# Minibinder swaps against a bacterial HTH arsR-type domain-containing protein

Target: MQDLKTVIKILKAISDEGRLRIISLLISKKDLCVCEIRDLIGLSQSTISSHLKKLENSGLVNFNKDGKWINYNLDPNLDPGTKKLLKNIISIIKDDPRIRDDLARLVNVNREDICNRQ

Starting binder: DDDFFDDDDDGGEDDIINRAAAIAFLLFMALSKARKRARRSKDRRERERIEEIIEEAEEYAARILLEAMDRAQ

In silico complex, binder last:
Amino acid sequence: MQDLKTVIKILKAISDEGRLRIISLLISKKDLCVCEIRDLIGLSQSTISSHLKKLENSGLVNFNKDGKWINYNLDPNLDPGTKKLLKNIISIIKDDPRIRDDLARLVNVNREDICNRQ
Amino acid sequence: DDDFFDDDDDGGEDDIINRAAAIAFLLFMALSKARKRARRSKDRRERERIEEIIEEAEEYAARILLEAMDRAQ
């Protein structure tokens, strides 16, 4: 971490249960779209989109267009201090039953089945 | 690609940083809940006062974490 404003911004961005669940999914799997994240977490699409916007504004998450899909990822070029902070926080929550359940269900997500029904 | 956190492990020196990060994170989680509750109040002066207290607490928690990271260097 290089300065106080950056630390506060990152901590505020991840200090929400929904955003923590999203971060945990993106650590585990690349290229998730909003509807996949919505299906896994069970919040409304507007809530998921708001969370992703906040994570993007903090610099933790980015997206790319891939045809008709918008794919969200953790920014692979995060500075080392930020990566270390995330590592420490994820280790705190890795045994949370909700996080473990989300990750277990991630294995079974089929983008075409889930996102085309919407 | 295999592991987002594939940097070398620092070992025991990072225990202080890990503890500071945990404290700051848990405090920010509690402050986030307090902020959400305060925003429901119809009393504008109450909302503004609580927001000031929360921002001050966020600054203190982030300072503690930064000092721990600086000392580990």

All structures and binding effects here are computed estimates, and none has been measured.

## Phe5Asn, Ser32Tyr, Lys36Leu

The starting binder is the initial reference. Its loop residue Phe5 lies against target Ile27, Leu86 and Lys87. In its first helix, Ser32 hydrogen-bonds to the target's Ser15 backbone and Lys36 pairs with target Asp16.

Predicted binding is greatly reduced. The binder shifts, and although Tyr32 meets target Ser15 and Asp16, Asn5 and Leu36 find no lasting partners. Losing aromatic packing and a salt bridge together may be responsible.

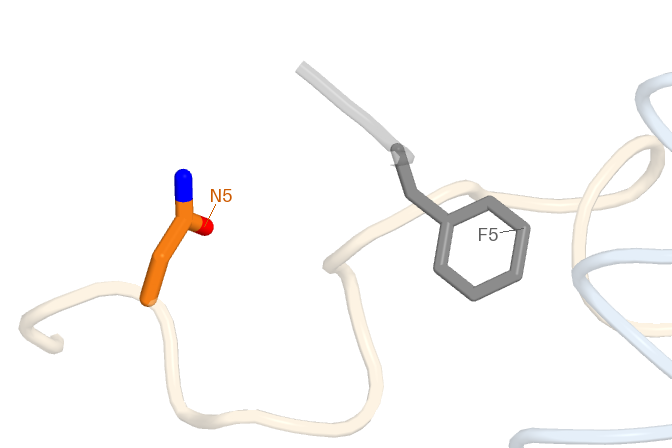
Phe5Asn, with no target residue near enough to draw; close-ups show old side chains gray, new ones orange and target residues blue. Here and below, any dashes link polar atoms that lie close in one sampled model; only those that persist from model to model count as bonds in the text.

## Asp1Ser, Phe28Lys, Leu66Phe

Binder Asp1 has no steady partner. Phe28 covers target Ile8, Leu11 and Lys12, while Leu66, in the second helix, contacts target Asp3, Leu4 and Val7.

The mutant scores far below the reference and has no reliable placement. Lys28 would put positive charge beside target Lys12, and Phe66 may be too bulky.

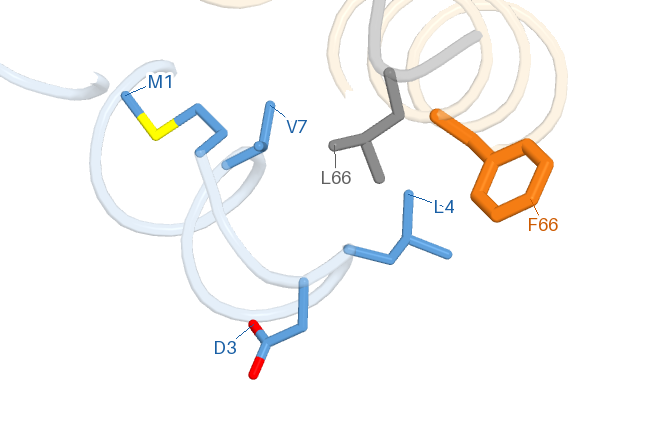
Leu66Phe overlaid on the earlier pose, with target Asp3, Leu4 and Val7.

## Phe4Leu, Phe25Trp

Binder Phe4 touches target Leu74 and Lys83; Phe25 sits against target Leu20, Ile89 and Ile93.

The modelled interface deteriorates. Leu4 loses contact, while Trp25 keeps the old partners and adds packing and a backbone hydrogen bond at target Ile14. The larger ring may displace its helix, since binder Ser32 loses its hydrogen bond.

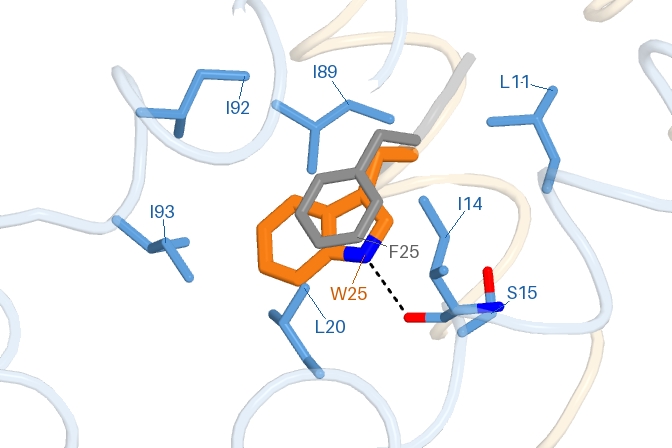
Phe25Trp with target Ile14, Leu20, Ile89 and Ile93.

## Met29Asn, Arg35Gln

Binder Met29 rests on target Ser15, and Arg35 lies near the like-charged target Lys12.

These swaps are predicted to destabilize the complex severely, leaving its arrangement uncertain. Removing a repulsion should help, which casts suspicion on the short, polar Asn29.

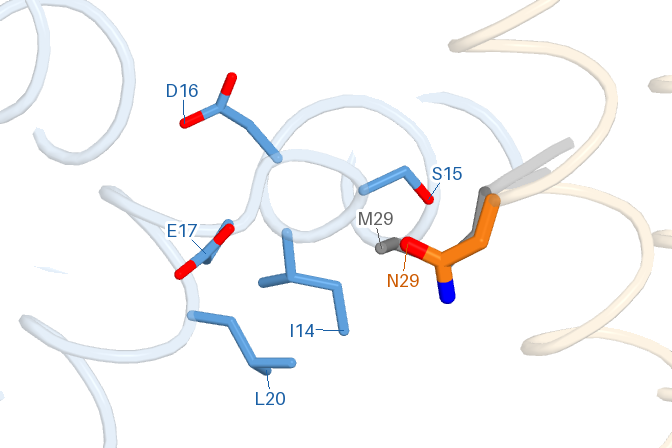
Met29Asn with target Ser15, Asp16, Glu17 and Leu20.

## Phe4Tyr, Leu65Glu

Binder Phe4 contacts target Leu74 and Lys83, while Leu65 grazes target Val7, Leu11 and Leu85.

By the score, this mutant is far inferior, and no dependable pose emerges. A carboxylate facing a hydrophobic patch is the likelier problem, though the tyrosine could contribute.

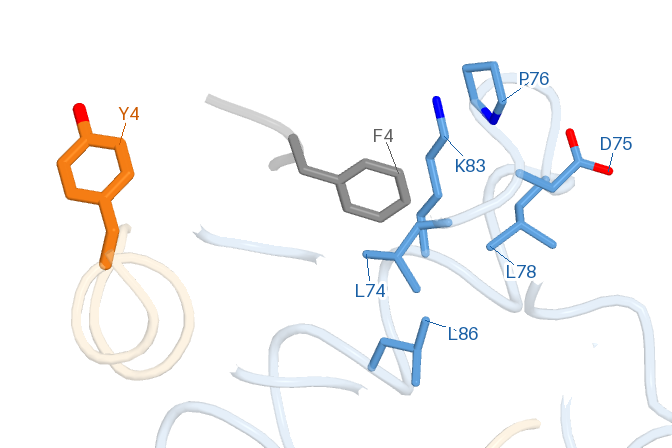
Phe4Tyr overlaid on the earlier pose, with target Leu74, Lys83 and Leu86.

## Asp14Asn, Arg35Tyr, Ala62Leu

Binder Asp14 forms a salt bridge with target Lys84, Arg35 neighbors target Lys12, and Ala62 fits against target Val7 and Ile8.

Predicted binding falls sharply, with no convincing docking. Asn14 gives up the charge pair, and leucine may not fit where alanine lets the helices approach closely.

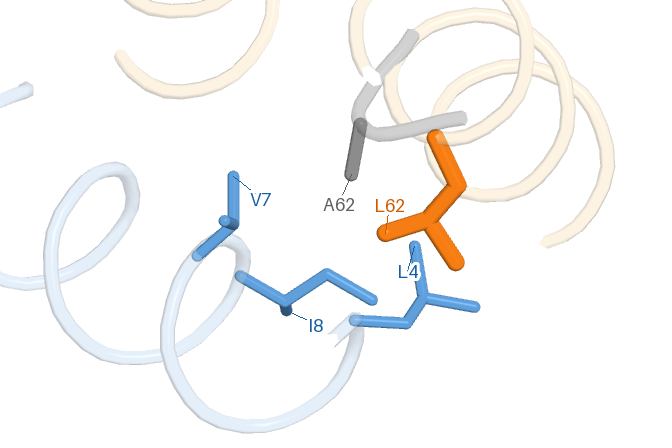
Ala62Leu overlaid on the earlier pose, with target Leu4, Val7 and Ile8.

## Phe25Leu, Met29Phe

These binder positions are a helical turn apart: Phe25 meets target Leu20, Ile89 and Ile93, and Met29 meets target Ser15.

The modelled interface improves, and this mutant becomes the reference. Leu25 touches target Ile14, while Phe29 spreads across target Ser15, Asp16, Glu17 and Leu20. Moving the ring along the helix apparently suits this surface, even though binder Ser32 and Lys36 lose their polar links.

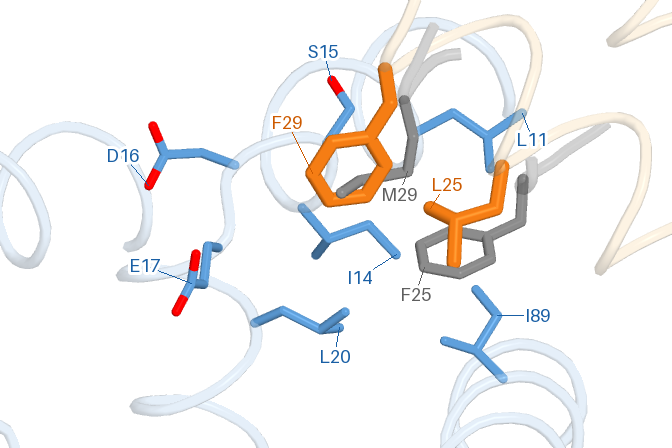
Phe25Leu and Met29Phe with target Ile14, Ser15, Asp16, Glu17 and Leu20.

## Asp6Gly, Asp14Gln, Leu66Ile

Binder Asp6 is unpartnered, Asp14 pairs with target Lys84, and Leu66 spans target Gln2 to Leu4 plus Val7.

Predicted binding is essentially unchanged, so the reference stays. Gly6 remains free, Gln14 only brushes target Asn88, and Ile66 retains target Leu4 and Val7. The salt bridge seems dispensable here.

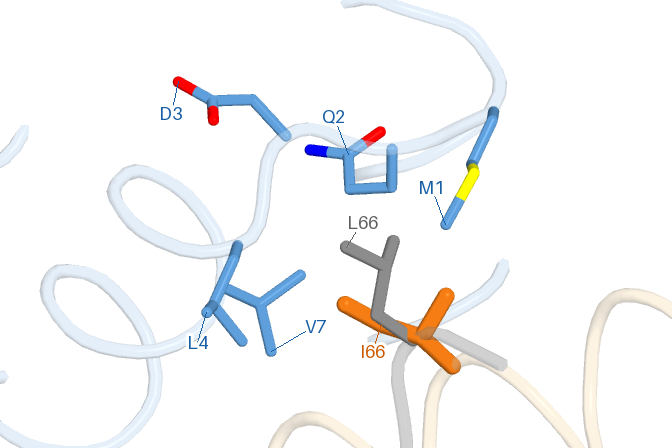
Leu66Ile with target Gln2, Asp3, Leu4 and Val7.

## Ile17Leu, Asn18Arg, Glu52Arg

Binder Ile17 and Asn18 both lean on target Asn88, whereas Glu52 makes no persistent contact.

This mutant scores above the reference and replaces it. Leu17 adds target Lys84, and Arg18 hydrogen-bonds to target Ser91 while lying along Ile92. Arginine's long stem and polar tip plausibly suit that mixed surface. Arg52 stays unpartnered.

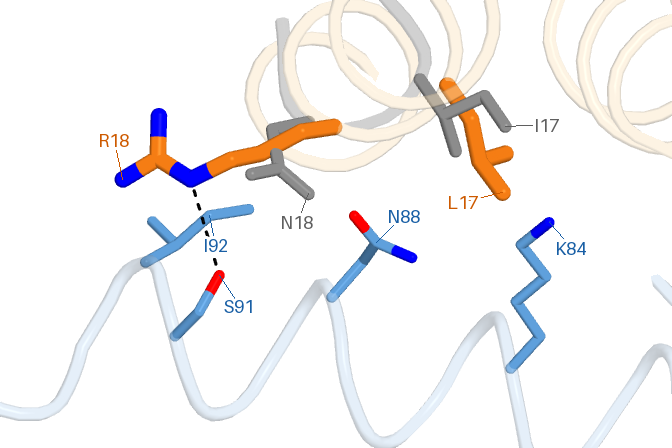
Asn18Arg and Ile17Leu with target Lys84, Asn88, Ser91 and Ile92.

## Phe4Trp, Asp14Glu, Ala57Lys

In the current reference, binder Phe4 and Ala57 lack steady contacts, and Asp14 pairs with target Lys84.

The swaps are predicted to stabilize the complex, and all carry forward. Trp4 nestles among target Ile27, Leu74, Lys83, Leu86 and Lys87. Glu14 keeps the salt bridge and hydrogen-bonds to target Asn88, while Lys57 remains free. Either the broader ring or the longer acid could explain the gain.

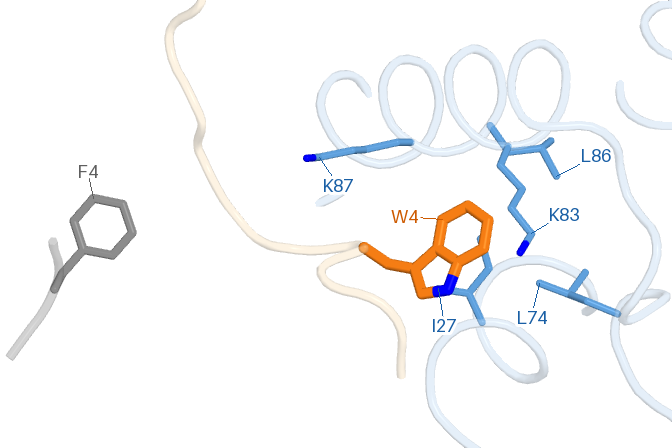
Phe4Trp, with the old binder overlaid on the new pose, beside target Ile27, Leu74, Lys83, Leu86 and Lys87.

## Arg18Thr, Arg35Met

Binder Arg18 now hydrogen-bonds to target Asn88 and Ser91 and lies on Ile92. Arg35 remains near target Lys12.

Predicted binding is reduced. Thr18 keeps target Asn88 and Ile92 but misses Ser91, probably being too short. Met35 finds no partner, and binder Trp4 loses part of its packing.

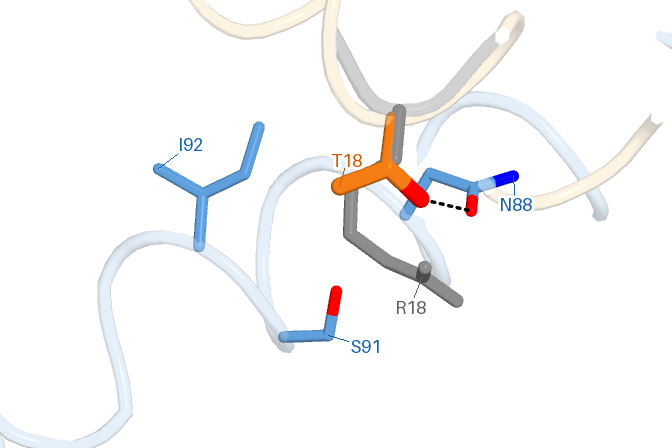
Arg18Thr with target Asn88, Ser91 and Ile92.

## Phe29Arg, Glu59Phe, Leu66Ile

Binder Phe29 covers target Ser15 to Glu17 and Leu20. Glu59 touches target Leu4, as does Leu66, which also meets target Gln2, Asp3 and Val7.

The mutant is inferior by the score. Arg29 retains only target Ser15, Phe59 adds target Ile8, and Ile66 holds target Leu4 and Val7. Since Ile66 was tolerated earlier, losing the ring at 29 is a likely cause.

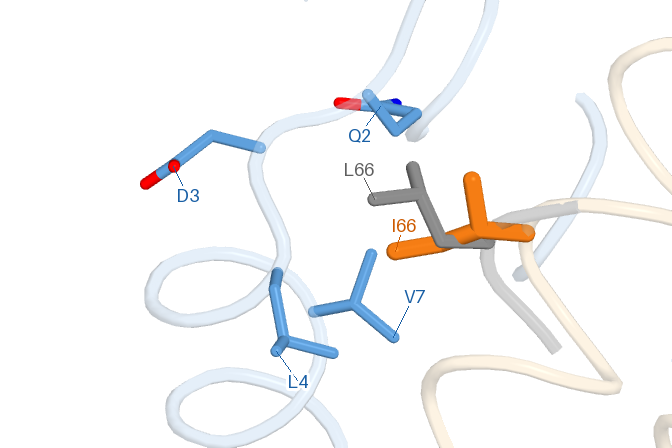
Leu66Ile with target Gln2, Asp3, Leu4 and Val7.

## Trp4Phe, Phe5Leu, Glu55Asp

Binder Trp4 occupies the patch around target Leu74 and Leu86. Phe5 touches target Ile27, Ser28, Ile90 and Leu103, and Glu55 has no regular partner.

The mutant scores about level with the reference, which is kept. None of the new residues holds a contact, so the loop's packing may contribute less than its extent suggests.

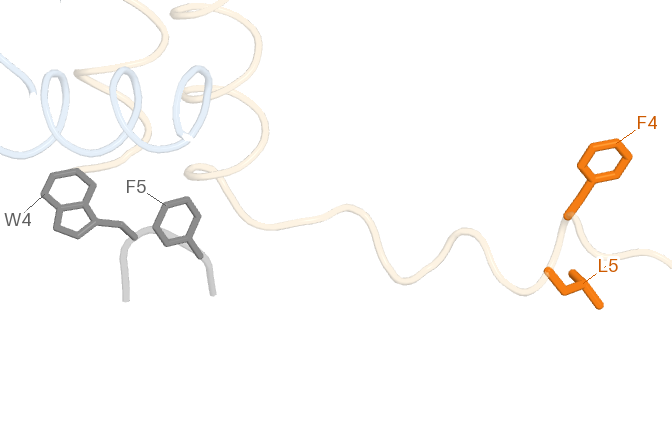
Trp4Phe and Phe5Leu, with the old binder overlaid on the new pose and no target residue near enough to draw.

## Asp1Glu, Ala21Val, Phe28Tyr

Binder Asp1 skims target Ile27 and Ser28, Ala21 skims target Leu85, Ile89 and Ile92, and Phe28 rests on target Leu11 and Lys12.

The modelled interface holds steady, and the swaps are not adopted. Glu1 is free, Tyr28 keeps the ring's partners, and Val21 packs more fully, adding target Asn88. Binder Glu14 and Arg18 lose their hydrogen bonds to that asparagine, perhaps offsetting any gain.

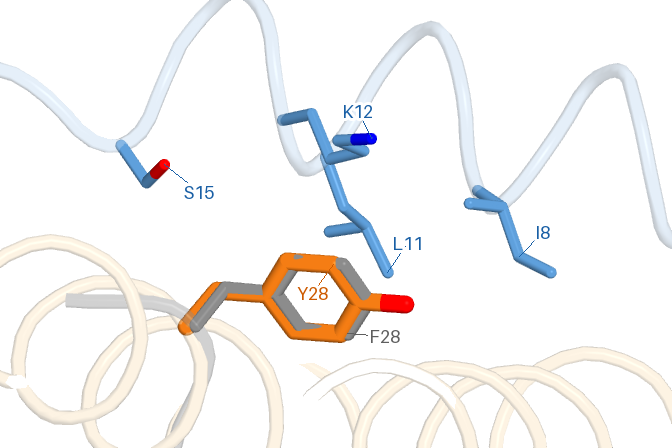
Phe28Tyr with target Ile8, Leu11, Lys12 and Ser15.

## Leu25Glu, Met69Gln

Binder Leu25 contacts target Ile14; Met69 contacts target Gln2, Val7 and Leu85.

Predicted binding is much reduced. Glu25 lies against target Ile89, and Gln69 trades its packing for hydrogen bonds to target Gln2 and the Gly81 backbone. These probably cannot repay placing a charge on a nonpolar surface.

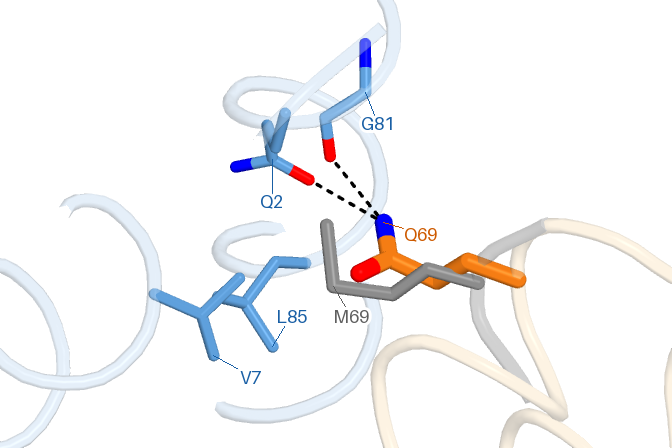
Met69Gln with target Gln2, Val7, Gly81 and Leu85.

## Leu17Tyr, Phe28Asp

Binder Leu17 lies on target Lys84 and Asn88, and Phe28 on target Leu11 and Lys12.

This mutant scores far below the reference. The binder shifts, bringing Tyr17 onto target Gly81, Lys84 and Leu85, and Asp28 onto target Ser15. Binder Glu14 loses its salt bridge. Aspartate presumably cannot replace the ring's hydrophobic cover, and tyrosine's bulk may add to the shift.

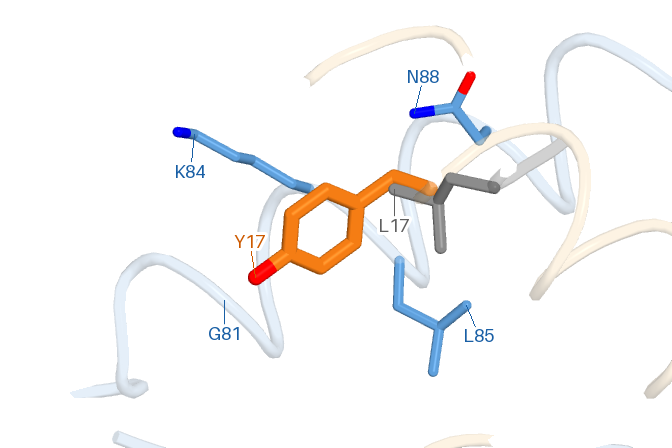
Leu17Tyr with target Gly81, Lys84, Leu85 and Asn88.

## Asp6Ser, Asp7Ile, Phe28Met

Binder Asp6 and Asp7 lightly touch target Lys87 and Lys94 respectively, while Phe28 covers target Leu11 and Lys12.

The swaps are predicted to destabilize the complex. Ser6 still grazes target Lys87, Ile7 meets target Lys87 and Asn88, and Met28 keeps the ring's partners. The contacts give no clear explanation, though removing acids near lysines or losing the flat ring could matter.

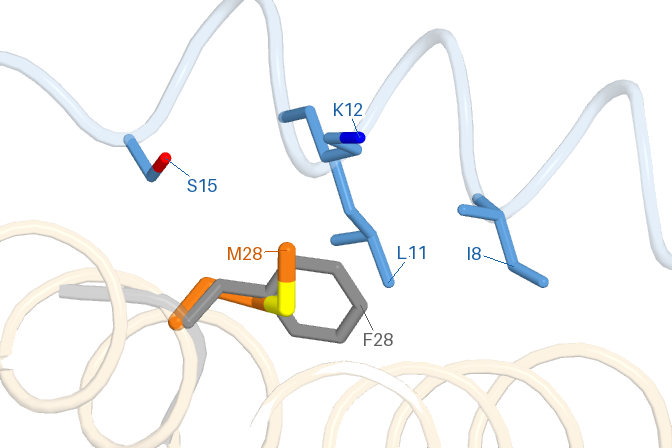
Phe28Met with target Ile8, Leu11, Lys12 and Ser15.

## What this target wants

The best design carries Phe4Trp, Asp14Glu, Ile17Leu, Asn18Arg, Phe25Leu, Met29Phe, Glu52Arg and Ala57Lys. It scores far above the start, with a confidently modelled interface.

Final binder: DDDWFDDDDDGGEEDILRRAAAIALLLFFALSKARKRARRSKDRRERERIERIIEEKEEYAARILLEAMDRAQ

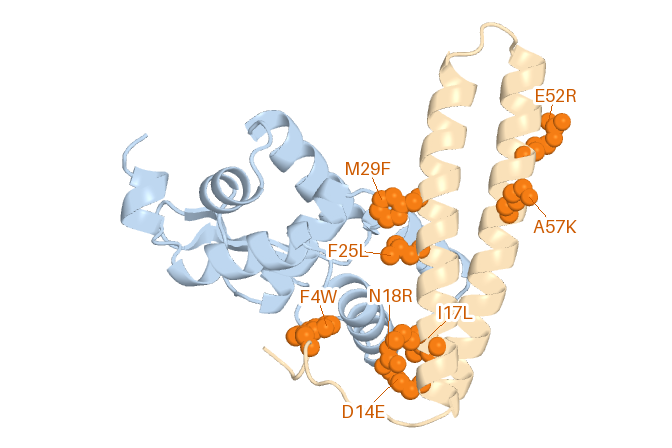
The final complex, with the target pale blue, the binder pale orange and side chains that differ from the start as orange spheres.

Because the swaps come in groups, individual preferences are inferences. In the binder's first helix, the predictions favor leucine at 25 against target Ile14, an aromatic ring at 28 over target Leu11 and Lys12, and phenylalanine at 29 across target Ser15 to Glu17 and Leu20. They also favor leucine at 17 and arginine at 18 along the target helix from Lys84 to Ile92.

In the binder's second helix, they favor a small residue at 62 and aliphatic or methionine side chains at 65, 66 and 69, facing target Leu4, Val7, Leu11 and Leu85. Binder Trp4 and Glu14 make useful-looking contacts, but each position can lose its partners with little predicted cost.

The predictions disfavor charged or small polar residues at binder positions 25, 28, 29 and 65, and possibly added bulk at 25, 62 and 66. Replacing binder Arg35 never accompanies a predicted gain, despite its nearness to target Lys12.